Target, UPF0102 protein H0V32_13475 from Actinomycetes: MGTKDVSPQQGPQHSGAHRQGCGGGAVRAAVGAFGEDVAARHLQDQGFVLLDRNWRCSAGEIDLVARSGGILVFCEVKTRRGPGFGSPAEAVDRRKAARLRRLAMRWLSEHEVHPAQVRIDVIGVVMPPRASGRGGIEVEHLTGVC

Starting binder: EKEDYKEIYRIIADALISLEDGPGNPKELKAALKKLKEFQKKNPHSSSHLVRIFKKLQSAYYEIVREARRRKKKKR

Predicted structure:
Amino acid sequence: MGTKDVSPQQGPQHSGAHRQGCGGGAVRAAVGAFGEDVAARHLQDQGFVLLDRNWRCSAGEIDLVARSGGILVFCEVKTRRGPGFGSPAEAVDRRKAARLRRLAMRWLSEHEVHPAQVRIDVIGVVMPPRASGRGGIEVEHLTGVC
Amino acid sequence: EKEDYKEIYRIIADALISLEDGPGNPKELKAALKKLKEFQKKNPHSSSHLVRIFKKLQSAYYEIVREARRRKKKKR
Repeated sequence: MGTKDVSPQQGPQHSGAHRQGCGGGAVRAAVGAFGEDVAARHLQDQGFVLLDRNWRCSAGEIDLVARSGGILVFCEVKTRRGPGFGSPAEAVDRRKAARLRRLAMRWLSEHEVHPAQVRIDVIGVVMPPRASGRGGIEVEHLTGVC
Repeated sequence: EKEDYKEIYRIIADALISLEDGPGNPKELKAALKKLKEFQKKNPHSSSHLVRIFKKLQSAYYEIVREARRRKKKKR
């Protein structure tokens, strides 16, 4: 489980009466790990090289760091199970954007990478039920959200 | 290789979906763990990231089984 599964995935989805019995922590960790792996493969399929996963510092965690040419991407992954409509990926608010930029700057201060462009992306991963007929795992990639 | 990963990802996803909002289905999760282990044996070079997923799924399985035992005790 990444730290994002503990913090950002505790939103409205976890406040409902349906959280009983599943021992949330371990299941949420498994969902997060799967979603991050799907997102990592998505980035690799698009030609990015992964530089880091689940990087942590005192201020927080970055899910994925990837590079393609002069572009360095810091990526947040959001994963959702079930039949719901709509995308888990969405624009981040100003406070989250500022935190992500600070984490990106911290990562850069610890690594000798000199990109021409730094970008923050969000990747949403949806696992629709097989009965839905929607096929496989769905990925929505929002580039440059901040 | 792309087709192999698509199938294993679908199996993992189905198992995780079965755990949404309930006590879960430990048989389906256990079956997924078995298939993932078999996949890793046949694809050792490509499966290092799947080890992390396997451990997380295994932890979830044991937690579900433990919770199911508590629910049975509580009902008696």

All structures and outcomes here are computer predictions, and none has been measured.

## Variant 1

Q: What does D14N/L16M/A60S do to the starting binder?

A: It is predicted to be very harmful, leaving no reliable pose. In the starting binder's helix 1, Leu16 rests on target Ala30, Val31, Phe34 and Met127, while Asp14 grazes target Arg130. In helix 3, Ala60 meets target Ala26 and Val27. Disturbing these nonpolar contacts may be the cause.

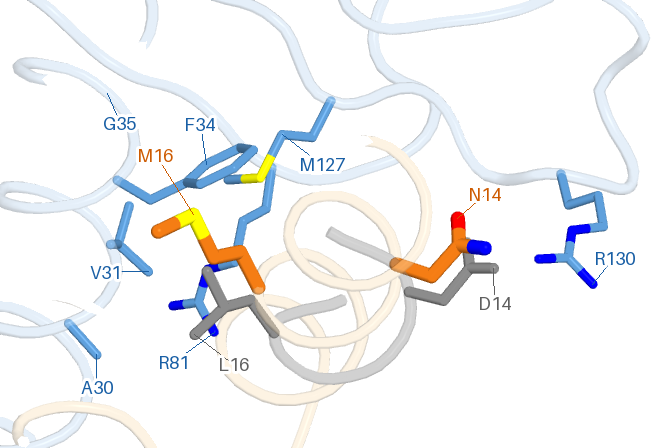
L16M and D14N near target Val31, Phe34, Met127 and Arg130, with old side chains gray, new ones orange and target residues blue. In every panel, a dashed line is a polar contact in that particular model; the text counts only contacts that most of the models share.

## Variant 2

Q: How does Y5L, early in helix 1, fare?

A: This replacement is predicted to be helpful and becomes the incumbent. Like the tyrosine, Leu5 leans on target Arg41, so a ring seems unnecessary there. The gain may be indirect: binder His49 and Glu67 reach target Arg53 and Cys22, although other contacts lapse.

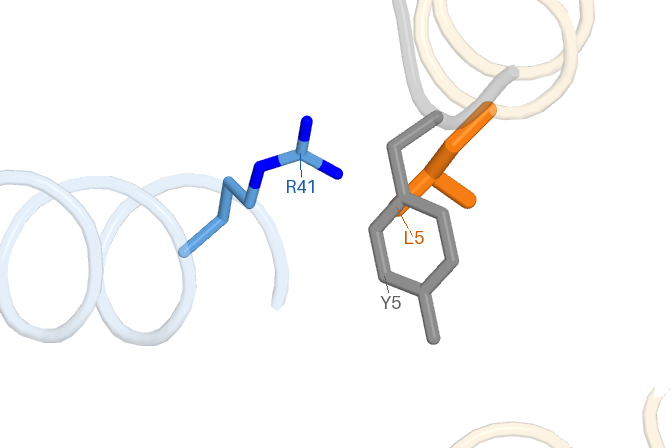
Y5L beside target Arg41.

## Variant 3

Q: What follows from Y9F/E20L/A60T?

A: The variant is predicted to be severely damaging, and the binder shifts. In helix 1, Phe9 keeps contact with target Asp37 but cannot hydrogen-bond to it, and Leu20 forfeits glutamate's salt bridge to target Arg81. Thr60 leaves target Ala26 and Val27, perhaps because its branched side chain fits poorly.

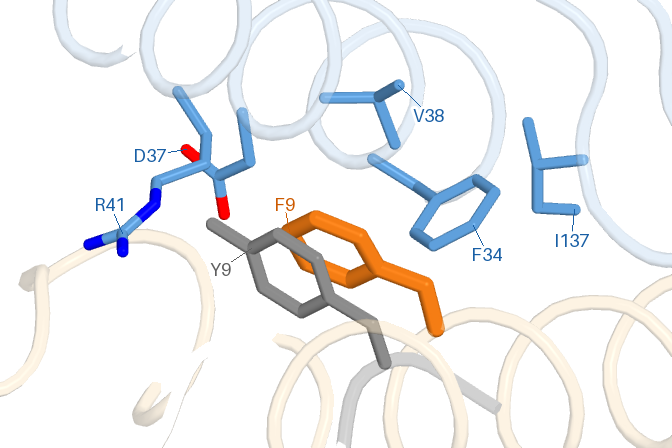
Y9F with target Phe34, Asp37, Val38 and Arg41.

## Variant 4

Q: What about I12Y/A13Y/L16V, all in helix 1?

A: Together they are predicted to be very harmful. All three positions still touch target Phe34, but Tyr13 loses alanine's contact with target Met127, and Val16 lacks leucine's backbone hydrogen bond to target Arg81. The added rings may crowd the helix out of its close fit.

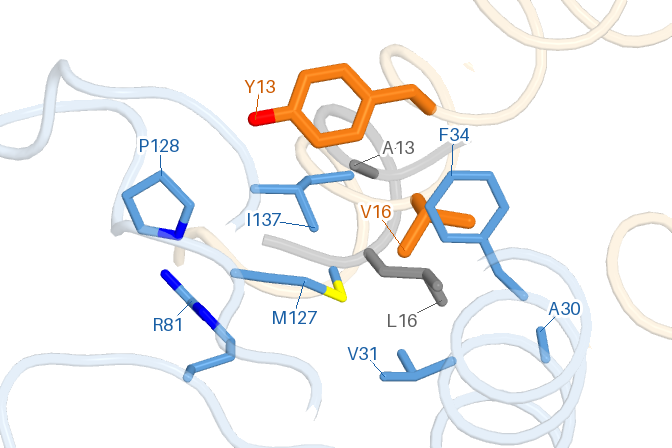
L16V and A13Y near target Val31, Phe34, Met127 and Ile137.

## Variant 5

Q: How does K41R/E67R compare with the incumbent?

A: It is predicted to be tolerated, with no real change, and is not kept. Binder position 41, in helix 2, has no lasting target contact either way. In helix 3, Arg67 only brushes target Gly21, whereas glutamate touched target Cys22 and hydrogen-bonded to the Gly23 backbone. Although the pose moves, those loop contacts appear dispensable.

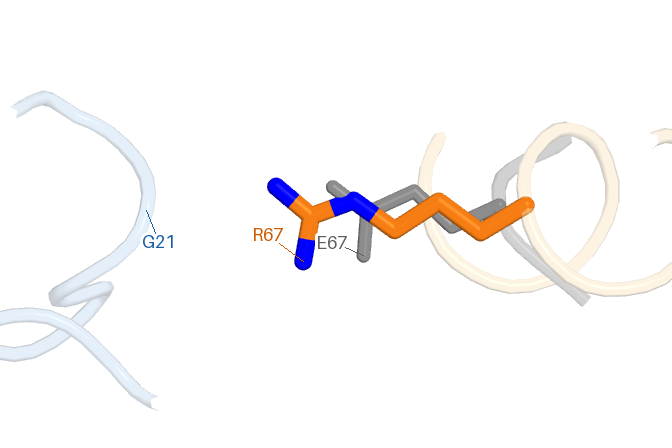
E67R near target Gly21.

## Variant 6

Q: And K56R/E67K, both in helix 3?

A: This pair is predicted to be harmful. Arg56 retains target Ala29 and Ala30 but loses Ala33, Lys67 gives up glutamate's loop contacts, and the binder shifts. Since a positive charge at 67 was tolerated before, suspicion falls on Arg56, whose broad tip may suit the alanines less well.

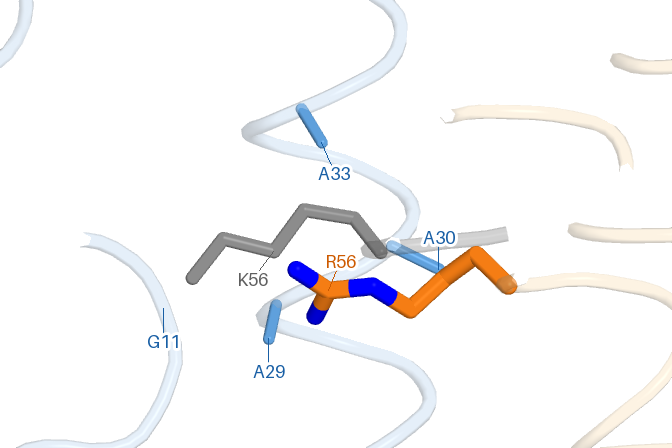
K56R with target Ala29, Ala30 and Ala33.

## Variant 7

Q: What is the effect of K2Y/A60Q?

A: The combination is predicted to be highly damaging. Tyr2, at the start of helix 1, settles against target Arg41, which lysine only skimmed. Gln60, however, loses target Ala26 and Val27, and the pose changes. A long polar side chain probably cannot fit where alanine did.

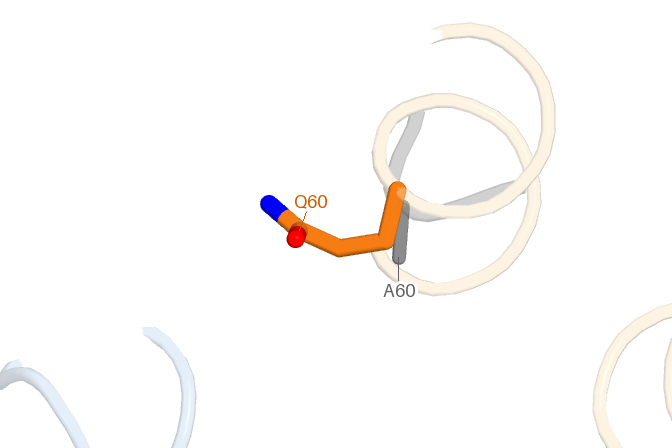
A60Q, with no target residue close enough to be drawn.

## Variant 8

Q: What happens with L16A/E20G/R52L?

A: These replacements are predicted to be very harmful. Ala16 keeps target Phe34 but no longer reaches Val31 or Met127. Gly20 trades the salt bridge to target Arg81 for a backbone hydrogen bond. In helix 3, Leu52 loses arginine's contact with target Ala33 and salt bridge to Glu36. The binder moves, plausibly because both packing and charge pairing are reduced.

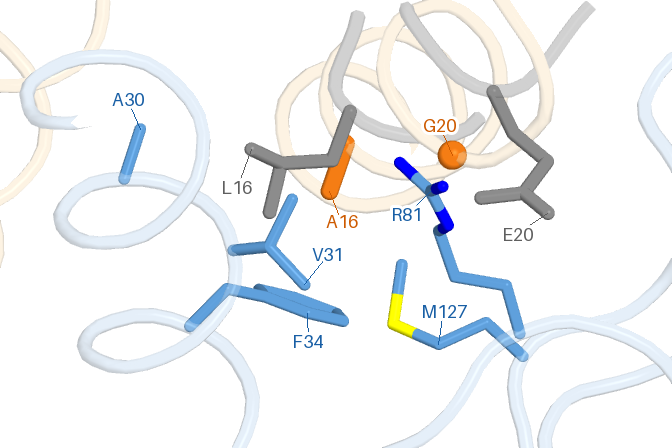
L16A and E20G near target Val31, Phe34, Arg81 and Met127.

## Variant 9

Q: How does the binder respond to A13F/L57F?

A: The variant is predicted to be severely damaging, and no dependable pose emerges. In the incumbent, Ala13 nestles among target Phe34, Met127 and Ile137, while Leu57 in helix 3 scarcely meets target Ala30. As with tyrosine, a ring at 13 may be too bulky, though Phe57 could contribute.

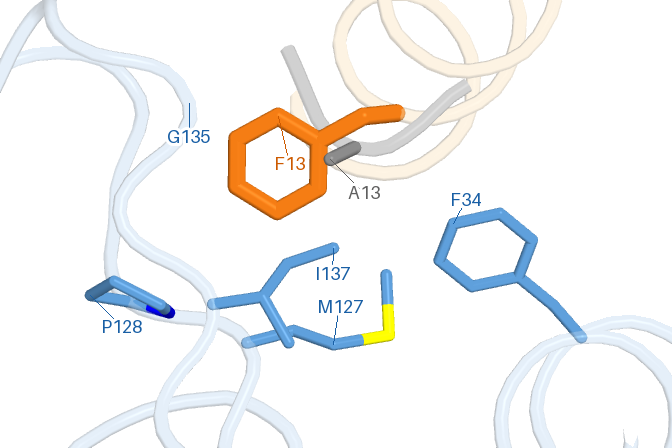
A13F among target Phe34, Met127 and Ile137.

## Variant 10

Q: What comes of L5E/K56E?

A: It is predicted to be damaging. Glu5 forms a salt bridge with target Arg41, but the contacts gained alongside Leu5, to target Arg53 and Cys22, disappear. Glu56, like arginine before it, misses target Ala33. Lysine's slender stem may cover those alanines best.

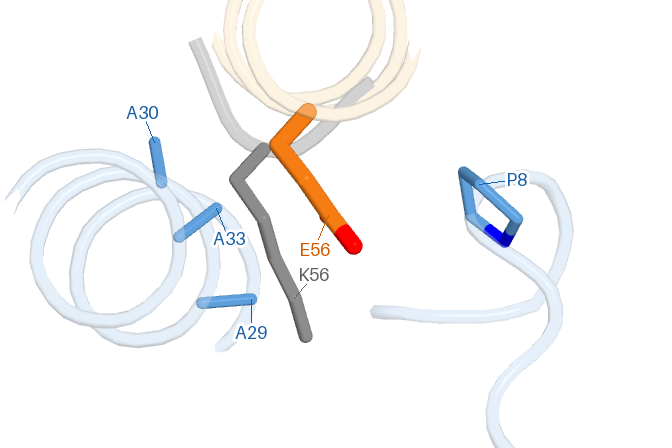
K56E with target Ala29, Ala30 and Ala33.

## Variant 11

Q: Where does K2R/I17V, in helix 1, lead?

A: The pair is predicted to be advantageous and becomes the incumbent. Arg2 makes no persistent contact here. The smaller Val17 keeps target Met127 and exchanges Pro129 and Arg130 for Arg81, while binder Tyr9 regains target Arg41. The helix may sit more comfortably, but the contacts do not clearly explain the gain.

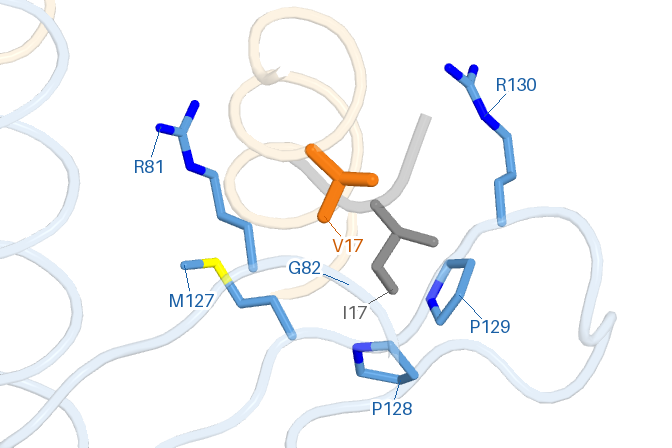
I17V near target Arg81, Met127, Pro129 and Arg130.

## Variant 12

Q: What does Y9F/E20M/H49Q bring?

A: It is predicted to be very harmful. Phe9 holds target Phe34 and Val38 but loses Asp37 and Arg41. Met20 leaves target Arg81 for Val31, and binder Leu16 loses its backbone bond to that arginine. Gln49, in helix 3, turns slight contacts into a hydrogen bond with target Arg41, apparently too little compensation.

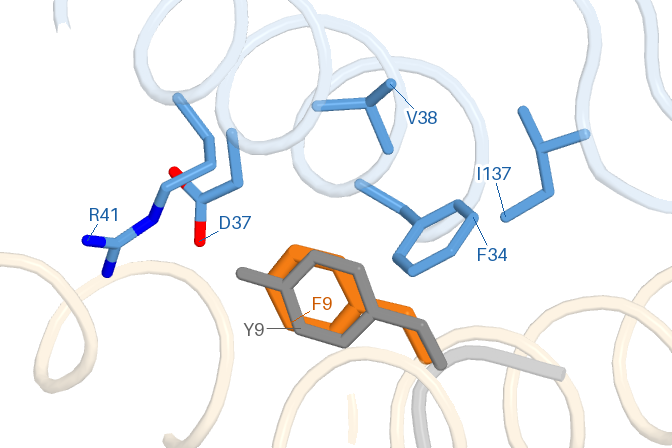
Y9F beside target Phe34, Asp37, Val38 and Arg41.

## Variant 13

Q: How does Y9F/A31K/I53L turn out?

A: This variant is predicted to be helpful and takes over as incumbent. Phe9 lies against target Phe34, Asp37 and Val38 without tyrosine's hydrogen bond. Position 31, in helix 2, stays away from the target. In helix 3, Leu53 extends isoleucine's contact with target Asp37 to Ala33 and Phe34, a plausible source of the gain.

Binder Glu20 also recovers its salt bridge to target Arg81. Both earlier Y9F variants replaced Glu20, so their companion replacements probably caused the harm.

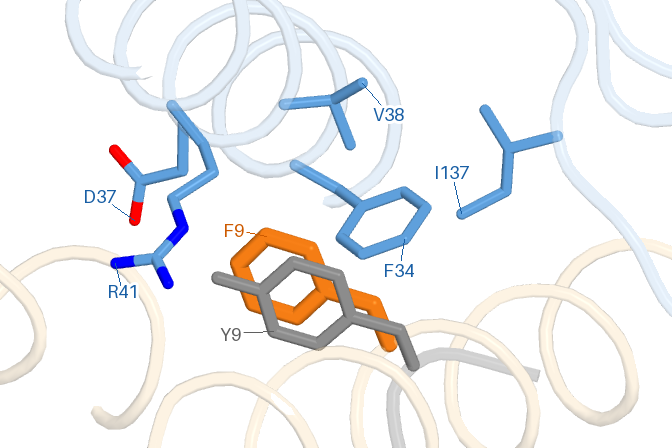
Y9F amid target Phe34, Asp37, Val38 and Arg41.

## Variant 14

Q: What is the result of R10P/P23K?

A: It is predicted to be harmful, though the contacts say little about why. Arg10 only grazed target Gly136 and Ile137, and Pro10 still grazes Ile137. In a binder loop, Lys23 loses proline's faint touch on target Cys22. Proline lacks a backbone amide hydrogen and may disrupt helix 1.

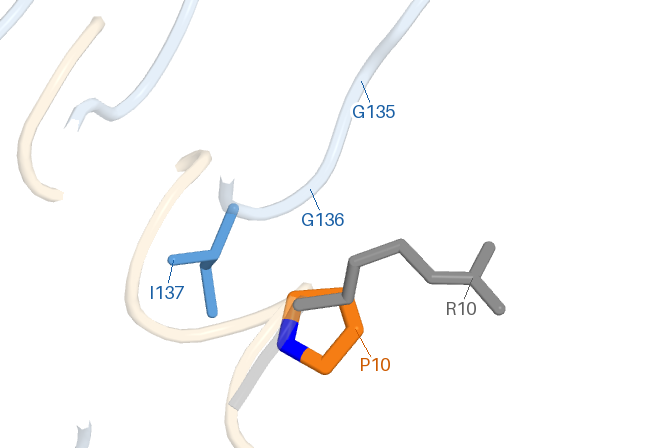
R10P near target Gly135, Gly136 and Ile137.

## Variant 15

Q: How about V17T/L53M?

A: These replacements are predicted to be harmless but offer no gain, so the incumbent stays. Polar Thr17 only skims target Met127, where valine packed. Met53 covers target Ala33, Phe34 and Asp37 as leucine did, suggesting that either nonpolar side chain serves.

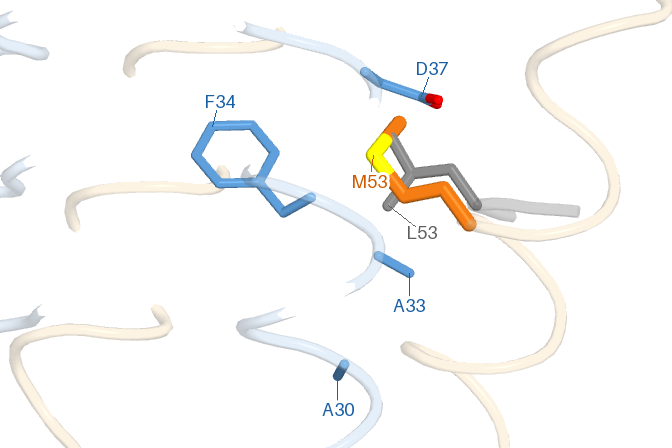
L53M with target Ala33, Phe34 and Asp37.

## Variant 16

Q: What does F9L/R10Y do in helix 1?

A: The pair is predicted to be damaging. Leu9 keeps target Phe34 but loses Asp37 and Val38, while Tyr10, like arginine, hardly touches the target loop around Ile137. Leucine probably covers too little of the surface that the ring spanned.

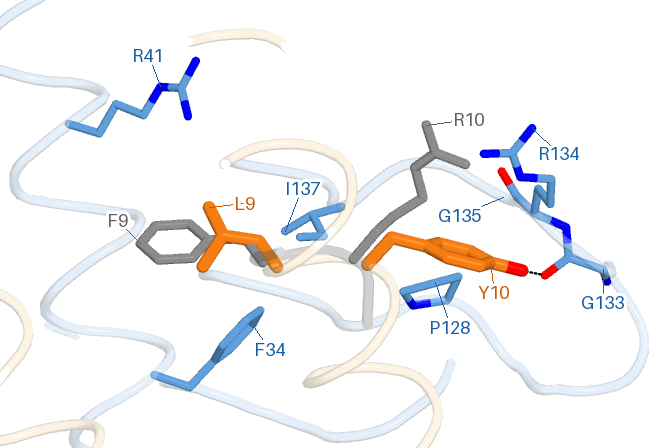
F9L and R10Y near target Phe34, Arg41, Arg134 and Ile137.

## What this target wants

The best design is variant 13, which carries K2R/Y5L/Y9F/I17V/A31K/I53L. It is predicted to bind far better than the starting binder, with a confidently modelled interface.

Final binder: EREDLKEIFRIIADALVSLEDGPGNPKELKKALKKLKEFQKKNPHSSSHLVRLFKKLQSAYYEIVREARRRKKKKR

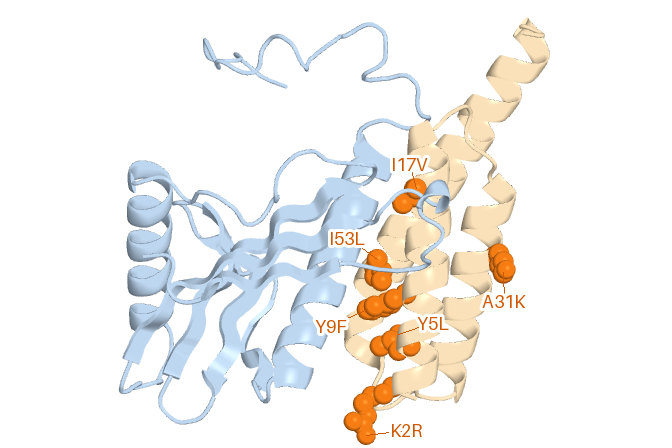
The final complex, with the target pale blue, the binder pale orange and side chains that differ from the start as orange spheres.

The predictions favor close nonpolar packing around target Phe34, Val31 and Met127. Binder helix 1 supplies it with an aromatic ring at 9, isoleucine at 12, a small alanine at 13, leucine at 16 and a compact side chain such as valine at 17. Binder Glu20 adds a salt bridge to target Arg81. Leucine is favored over tyrosine at 5, the only preference tested in isolation.

In binder helix 3, they favor leucine or methionine at 53, lysine at 56 across target Ala29, Ala30 and Ala33, and alanine at 60 against target Ala26 and Val27. Binder Glu63 hydrogen-bonds to the nearby target backbone, while position 67 seems more forgiving.

They disfavor rings at binder position 13, anything larger than alanine at 60, proline within helix 1, and the loss of Leu16, Glu20 or Lys56. Each of these warnings is inferred from variants with several replacements.